# Substitutions in a minibinder for a ribonucleotide reductase activating protein

The starting design is a 63-residue minibinder modelled against a bacterial anaerobic ribonucleoside-triphosphate reductase activating protein.

Starting design: MTNEELVEEALDIIREAQRMNGYVPNAEEVAALMRYLARLSGDDAIIDLFEERFEEFLEEISQ

Target: MIIGGFHPLSLSDFPETPAAVLFLQGCNWQCRYCHNQELIPRKAQGPALDYATILECLRARDKILRGVVFTGGEPTLHNDLQQYMVRVKKLGLRIKLDSNGSHPRRLRSLVQSGVLDYIAMDIKAPLDKYEMITGTRVKKEDILESIDIISTSGIKHQFRTTWPTELLTQGDIEEIRSFLPARSPYVLQKCRR

This is the structural model for those sequences.
């Protein structure tokens, strides 16, 4: 697992949970409105962050911090992700996963392990427009499978879209709503100016 | 832990995040943290203490 960034505190990334944020290096997509473009390359882009040092920082803050967000590029690219999450869990911290949902089998394995306390999955576009937004061919069946895995998992979750109004219309947003489970929260995020 | 100890631990994390990333909580984030601290401590007096110490932090970084 390659760590591309670390924020010692977020009050907004994990609902109702003061959390640290781990940004994992590498993504399988090249999304046009990616907020973390420096995390797309699969190689480290600077000095490697030491996970043992991060765990000690988390332990030292255990009266305030209650969770860790695994985000970045795409955390599910890392075959050893679960092992790292287990070490955080042993500190008594809750785990949120941010994912693009491109690897339903890996997502299912993480869900089944019981390590996850919250999942946010990005919904980039209506299924027919995924390649336009992601810059990558995307298997629509994998996205739908990941939605089903998350929505039936019993884990707290949300689906979310960063809405680029130059590329996606209100009709596109309604189309996204139409294929999401009615019982699952859906959040529209404002684009950066 | 006392109210003072909880507030100081919260501010130490905020100082570290500011040093590392330039992070300063906005008004909504501060309100959420104060509600969280009140739940942890069981004492709403922690809110006033945090507000006082957070104002001091903002003055420190405004130089």

The binder's first helix lies along target His7, Pro8, Leu9, Arg61, Lys63 and Ile64. Its second helix meets target Leu11, Ser12, Pro18, Ile64 and Arg66. Every structure and effect here is computed, and none is measured. Each step alters the current lead, the best design so far, and is compared with it.

## Methionine 1 to isoleucine, leucine 37 to histidine

Binder Met1 rests on target Lys63, and binder Leu37 grazes target Ile64. For this pair, the predicted binding verdict is unfavorable. Ile1 keeps its contact and His37 leans on Ile64, but binder Tyr36 loses its hold on that residue. Either substitution could be responsible, and neither is kept.

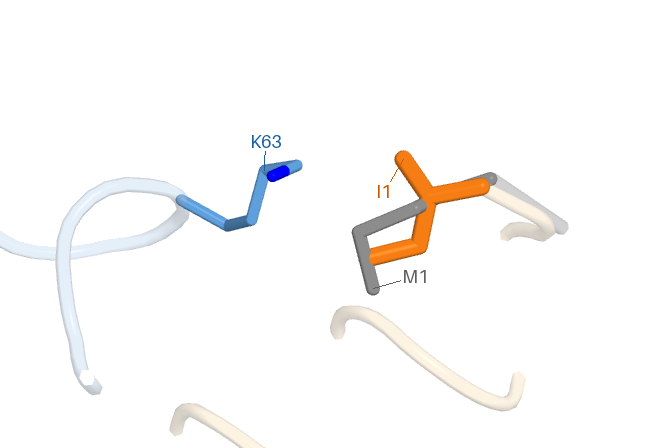
Methionine 1 to isoleucine near target Lys63, with the old side chain gray, the new one orange and the target blue. The close-ups each come from a single predicted structure, whose polar contacts are dashed; the description keeps to bonds found in a majority of the models.

## Tyrosine 36 to phenylalanine

Binder Tyr36 touches target Pro18, Ile64 and Arg66, hydrogen bonding to Arg66 and the Ile64 backbone. The modelled effect on binding is strongly favorable, and this becomes the current lead. Phe36 keeps the same neighbors without the hydrogen bonds. Those bonds may not have repaid the cost of stripping water from the hydroxyl.

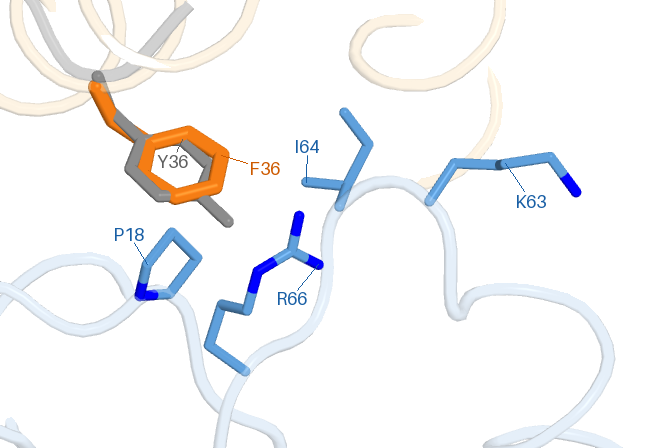
Tyrosine 36 to phenylalanine among target Pro18, Lys63, Ile64 and Arg66.

## Alanine 10 to leucine

Binder Ala10, in the first helix, sits against target Ile64. In the prediction, leucine appears to compromise binding severely and is dropped. Leu10 still meets Ile64, but binder Pro25 and Glu29 lose target Leu11, and the Glu29 hydrogen bond to target Ser12 breaks. The added bulk probably shifts the binder.

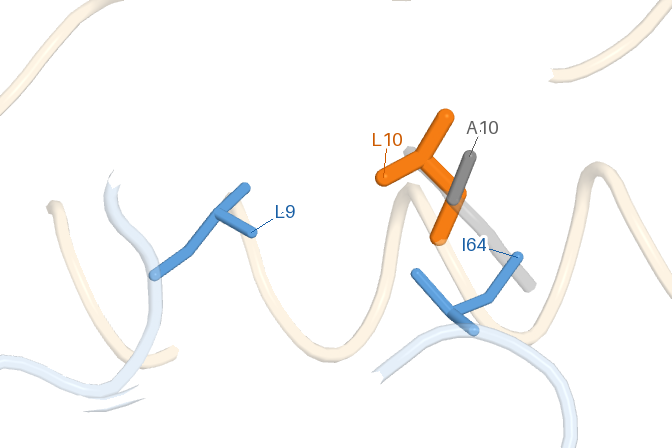
Alanine 10 to leucine beside target Leu9 and Ile64.

## Glutamate 29 to lysine

Binder Glu29, in the second helix, touches target Leu11 and hydrogen bonds to target Ser12. Looking at lysine, the computed verdict is strongly unfavorable, so glutamate stays. The variant has no reliable placement on the target, plausibly because lysine cannot accept a hydrogen bond from serine.

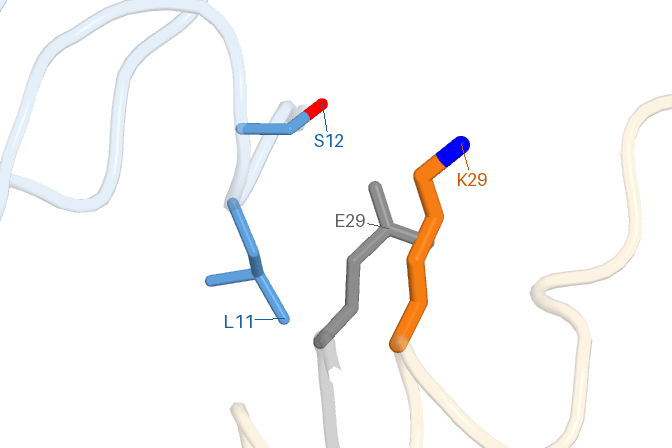
Glutamate 29 to lysine near target Leu11 and Ser12.

## Isoleucine 14 to lysine

Binder Ile14, in the first helix, only brushes target Leu9. The expected effect on binding is very unfavorable, and lysine is discarded. No dependable bound arrangement emerges. So faint a contact explains little, though a charge here might disturb the binder's own core.

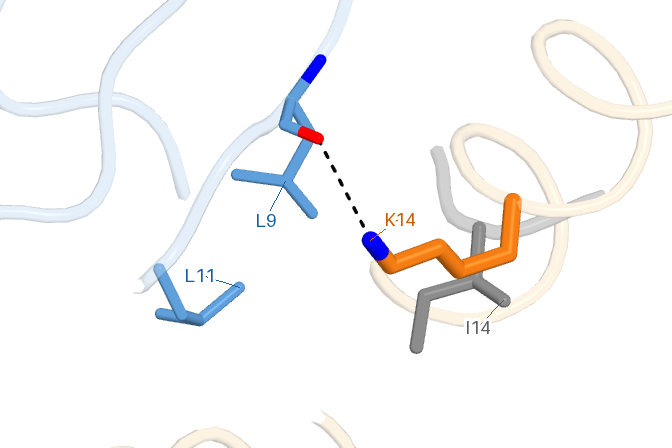
Isoleucine 14 to lysine near target Leu9 and Leu11.

## Glutamate 29 to aspartate

This substitution shortens the binder side chain that touches target Leu11 and bonds to Ser12. By prediction, it appears to weaken binding, and the current lead stands. Asp29 keeps Leu11 but loses Ser12, suggesting that reach matters as well as charge.

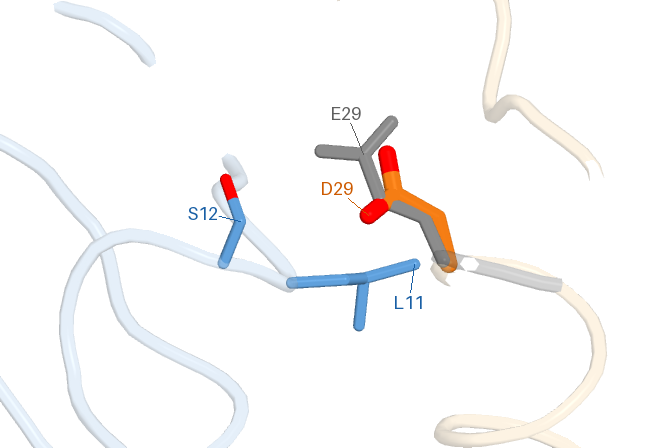
Glutamate 29 to aspartate near target Leu11 and Ser12.

## Leucine 33 to phenylalanine

Binder Leu33, in the second helix, contacts target Leu11. Here the predicted binding verdict is favorable, and Phe33 joins the current lead. The ring keeps Leu11 and extends to target Pro18 and Ile64, probably filling a nonpolar space that leucine leaves open.

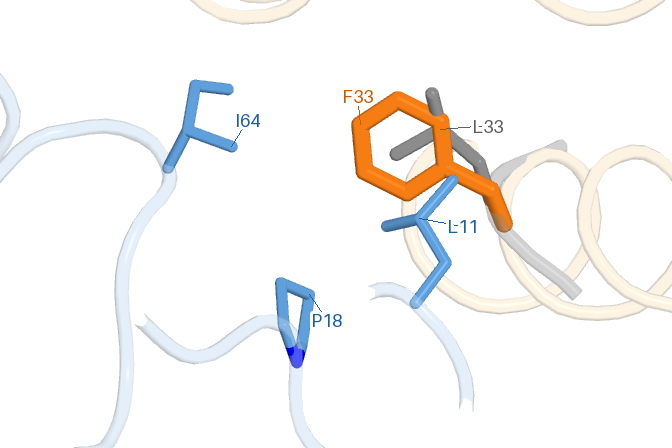
Leucine 33 to phenylalanine among target Leu11, Pro18 and Ile64.

## Leucine 40 to glutamine

Binder Leu40, farther along the second helix, skims target Lys63, Ile64 and Arg66. The substitution has essentially no modelled effect on binding and is not kept. Gln40 hydrogen bonds to Arg66 and the Lys63 backbone, but such bonds may merely replace ones to water.

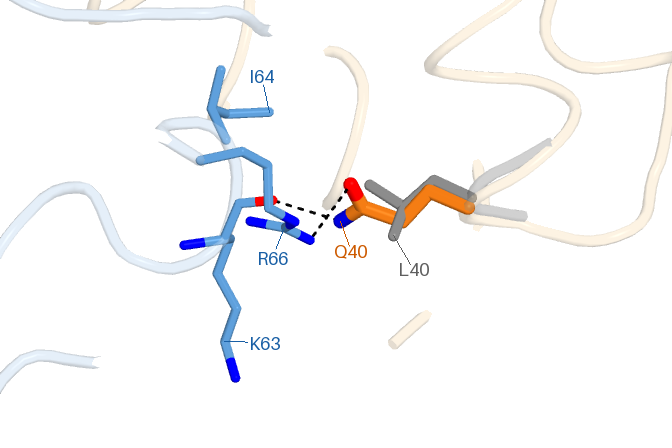
Leucine 40 to glutamine near target Lys63, Ile64 and Arg66.

## Glutamate 16 to leucine, alanine 32 to phenylalanine

In the current lead, binder Glu16 touches target Pro8 and forms a salt bridge with target Arg61. Binder Ala32 has no stable contact. As computed, the pair appears to boost binding, and both are carried forward.

Leu16 keeps Pro8 without the salt bridge, while Phe32 spreads over target Leu11, Glu16, Thr17 and Pro18. The newly covered surface may outweigh the lost charge pair, but this step cannot divide the credit.

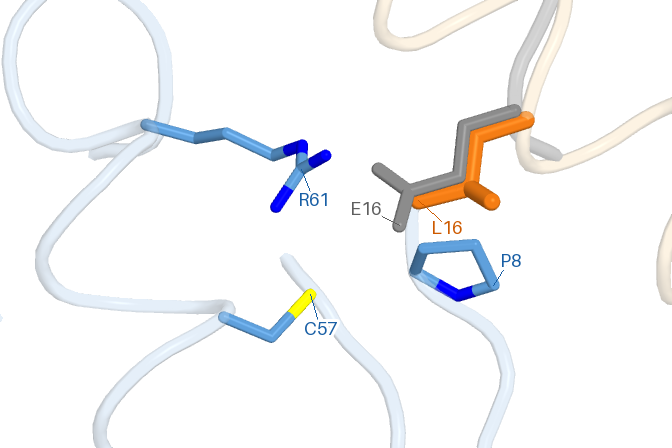
Glutamate 16 to leucine beside target Pro8, Cys57 and Arg61.

## Alanine 17 to methionine

Binder Ala17, in the first helix, lies against target Pro8. Looking at methionine, the predicted verdict is heavily unfavorable, so alanine remains. Met17 meets target Leu9 instead. Binder Tyr23 loses Leu9 and its hydrogen bond to the target Leu11 backbone, and binder Phe33 leaves target Pro18. The long side chain seems to crowd a close fit.

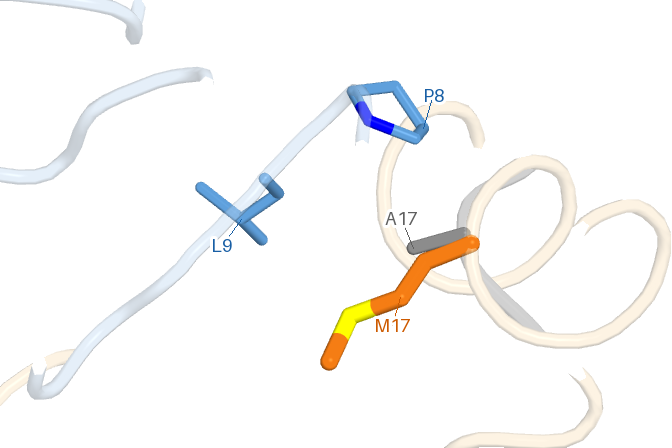
Alanine 17 to methionine beside target Pro8 and Leu9.

## Tyrosine 23 to phenylalanine, leucine 37 to phenylalanine

Binder Tyr23, in the loop between the helices, touches target Leu9 and bonds to the Leu11 backbone. Binder Leu37 grazes target Ile64. The expected effect on binding is unfavorable, and both substitutions are dropped. Phe23 contacts Leu9 and Leu11 without the hydrogen bond, and Phe37 rests on Ile64. The missing bond is one possible cause, and extra bulk at 37 is another.

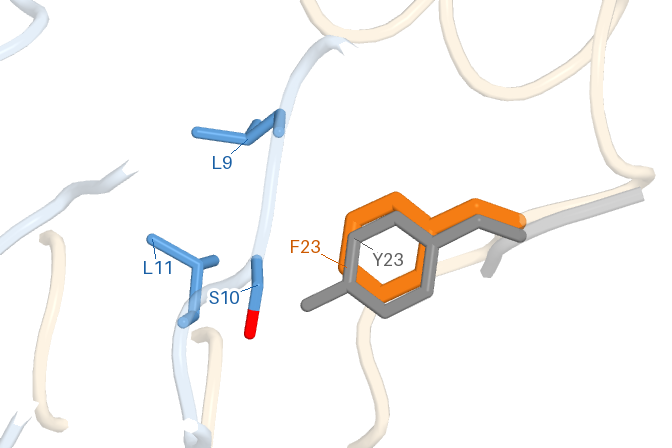
Tyrosine 23 to phenylalanine along target Leu9, Ser10 and Leu11.

## Alanine 10 to phenylalanine

Binder Ala10 now lies only lightly against target Ile64. In the model, phenylalanine appears to compromise binding badly and is rejected. Phe10 reaches target Leu9, Leu11 and Ile64, while binder Phe36 loses Ile64. As with leucine, a large residue here seems to displace other contacts.

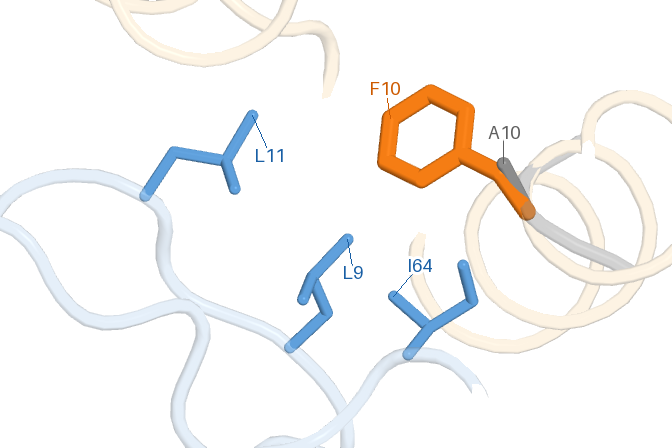
Alanine 10 to phenylalanine among target Leu9, Leu11 and Ile64.

## Phenylalanine 32 to leucine

Binder Phe32 covers target Leu11, Glu16, Thr17 and Pro18. For leucine, the computed binding verdict is unfavorable, and the ring stays. Leu32 only skims Leu11. This single substitution supports a contribution from Phe32 itself, likely through its reach across the target's loop.

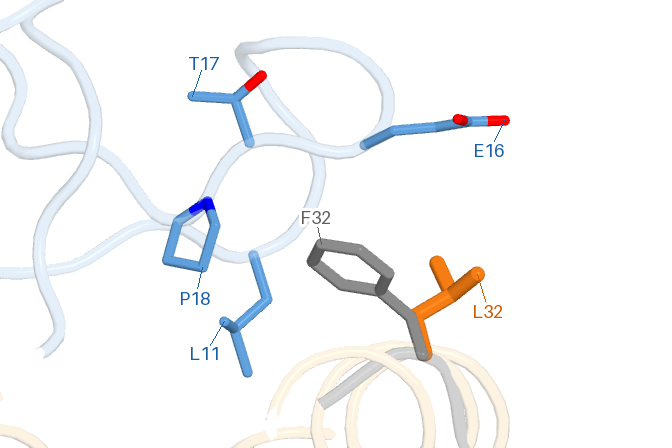
Phenylalanine 32 to leucine near target Leu11, Glu16, Thr17 and Pro18.

## Leucine 16 to phenylalanine, leucine 40 to glutamate

Binder Leu16 touches target Pro8, and binder Leu40 brushes target Lys63, Ile64 and Arg66. Together the substitutions have about no predicted effect, leaving the current lead in place. Phe16 adds target Cys57 and Arg61, and Glu40 forms a salt bridge with Arg66. Both positions may be tolerant, or their effects may cancel.

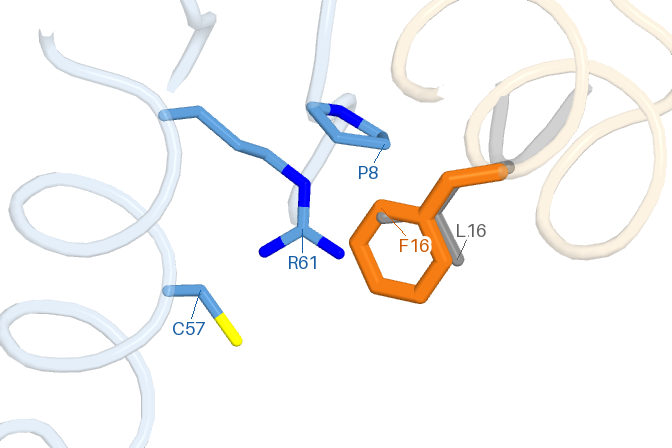
Leucine 16 to phenylalanine beside target Pro8, Cys57 and Arg61.

## Leucine 16 to methionine

Binder Leu16, resting on target Pro8, changes alone here. By computation, methionine appears neutral for binding and is not adopted. Met16 also reaches target Cys57 and Arg61, which suggests that covering them adds little.

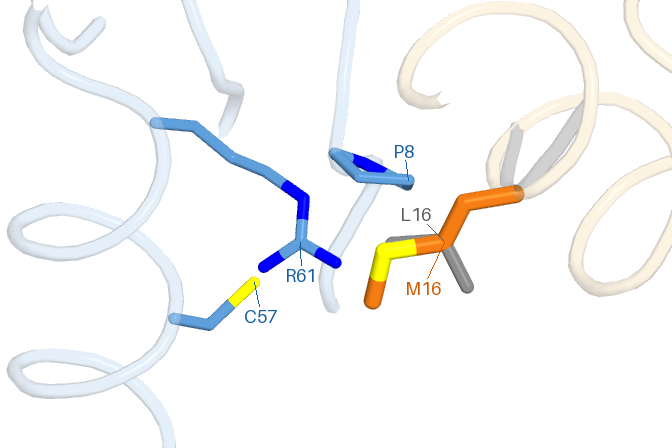
Leucine 16 to methionine beside target Pro8, Cys57 and Arg61.

## Alanine 10 to glutamate, glutamate 29 to isoleucine

Binder Ala10 grazes target Ile64, while binder Glu29 touches target Leu11 and bonds to Ser12. Looking at the pair, the predicted verdict is strongly unfavorable, and neither is kept. The model finds no trustworthy docking. A charge near Ile64 or the loss of a partner for Ser12 could each be the cause.

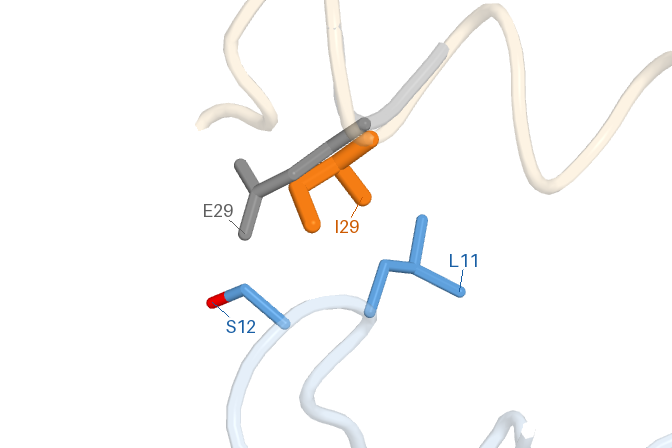
Glutamate 29 to isoleucine near target Leu11 and Ser12, with the variant overlaid on the earlier design's pose.

## The resulting design

The best design overall carries glutamate 16 to leucine, alanine 32 to phenylalanine, leucine 33 to phenylalanine and tyrosine 36 to phenylalanine. It is predicted to bind far better than the start, with a confidently modelled interface.

Final design: MTNEELVEEALDIIRLAQRMNGYVPNAEEVAFFMRFLARLSGDDAIIDLFEERFEEFLEEISQ

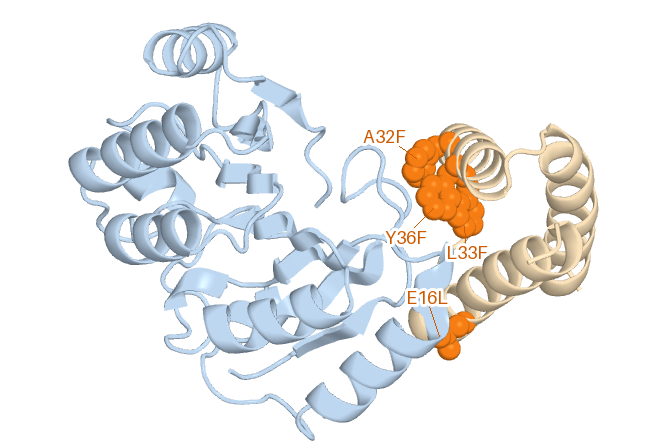
The final complex, with the target pale blue, the binder pale orange and side chains that differ from the start as orange spheres.

## What this target wants from a binder

The predictions favor phenylalanines at binder positions 32, 33 and 36, covering the nonpolar patch of target Leu11, Pro18 and Ile64. They favor glutamate at 29 to reach target Ser12, and alanine at 10 and 17, where space seems tight. Binder Ile14 is worth keeping, as perhaps is Tyr23, although it is changed only in a pair.

Binder position 16 accepts leucine or methionine against target Pro8, and extra polar bonds from position 40 bring no evident gain. The predictions argue against bulk at 10 or 17, lysine at 14, a shorter or positive side chain at 29, and a hydroxyl on the ring at 36.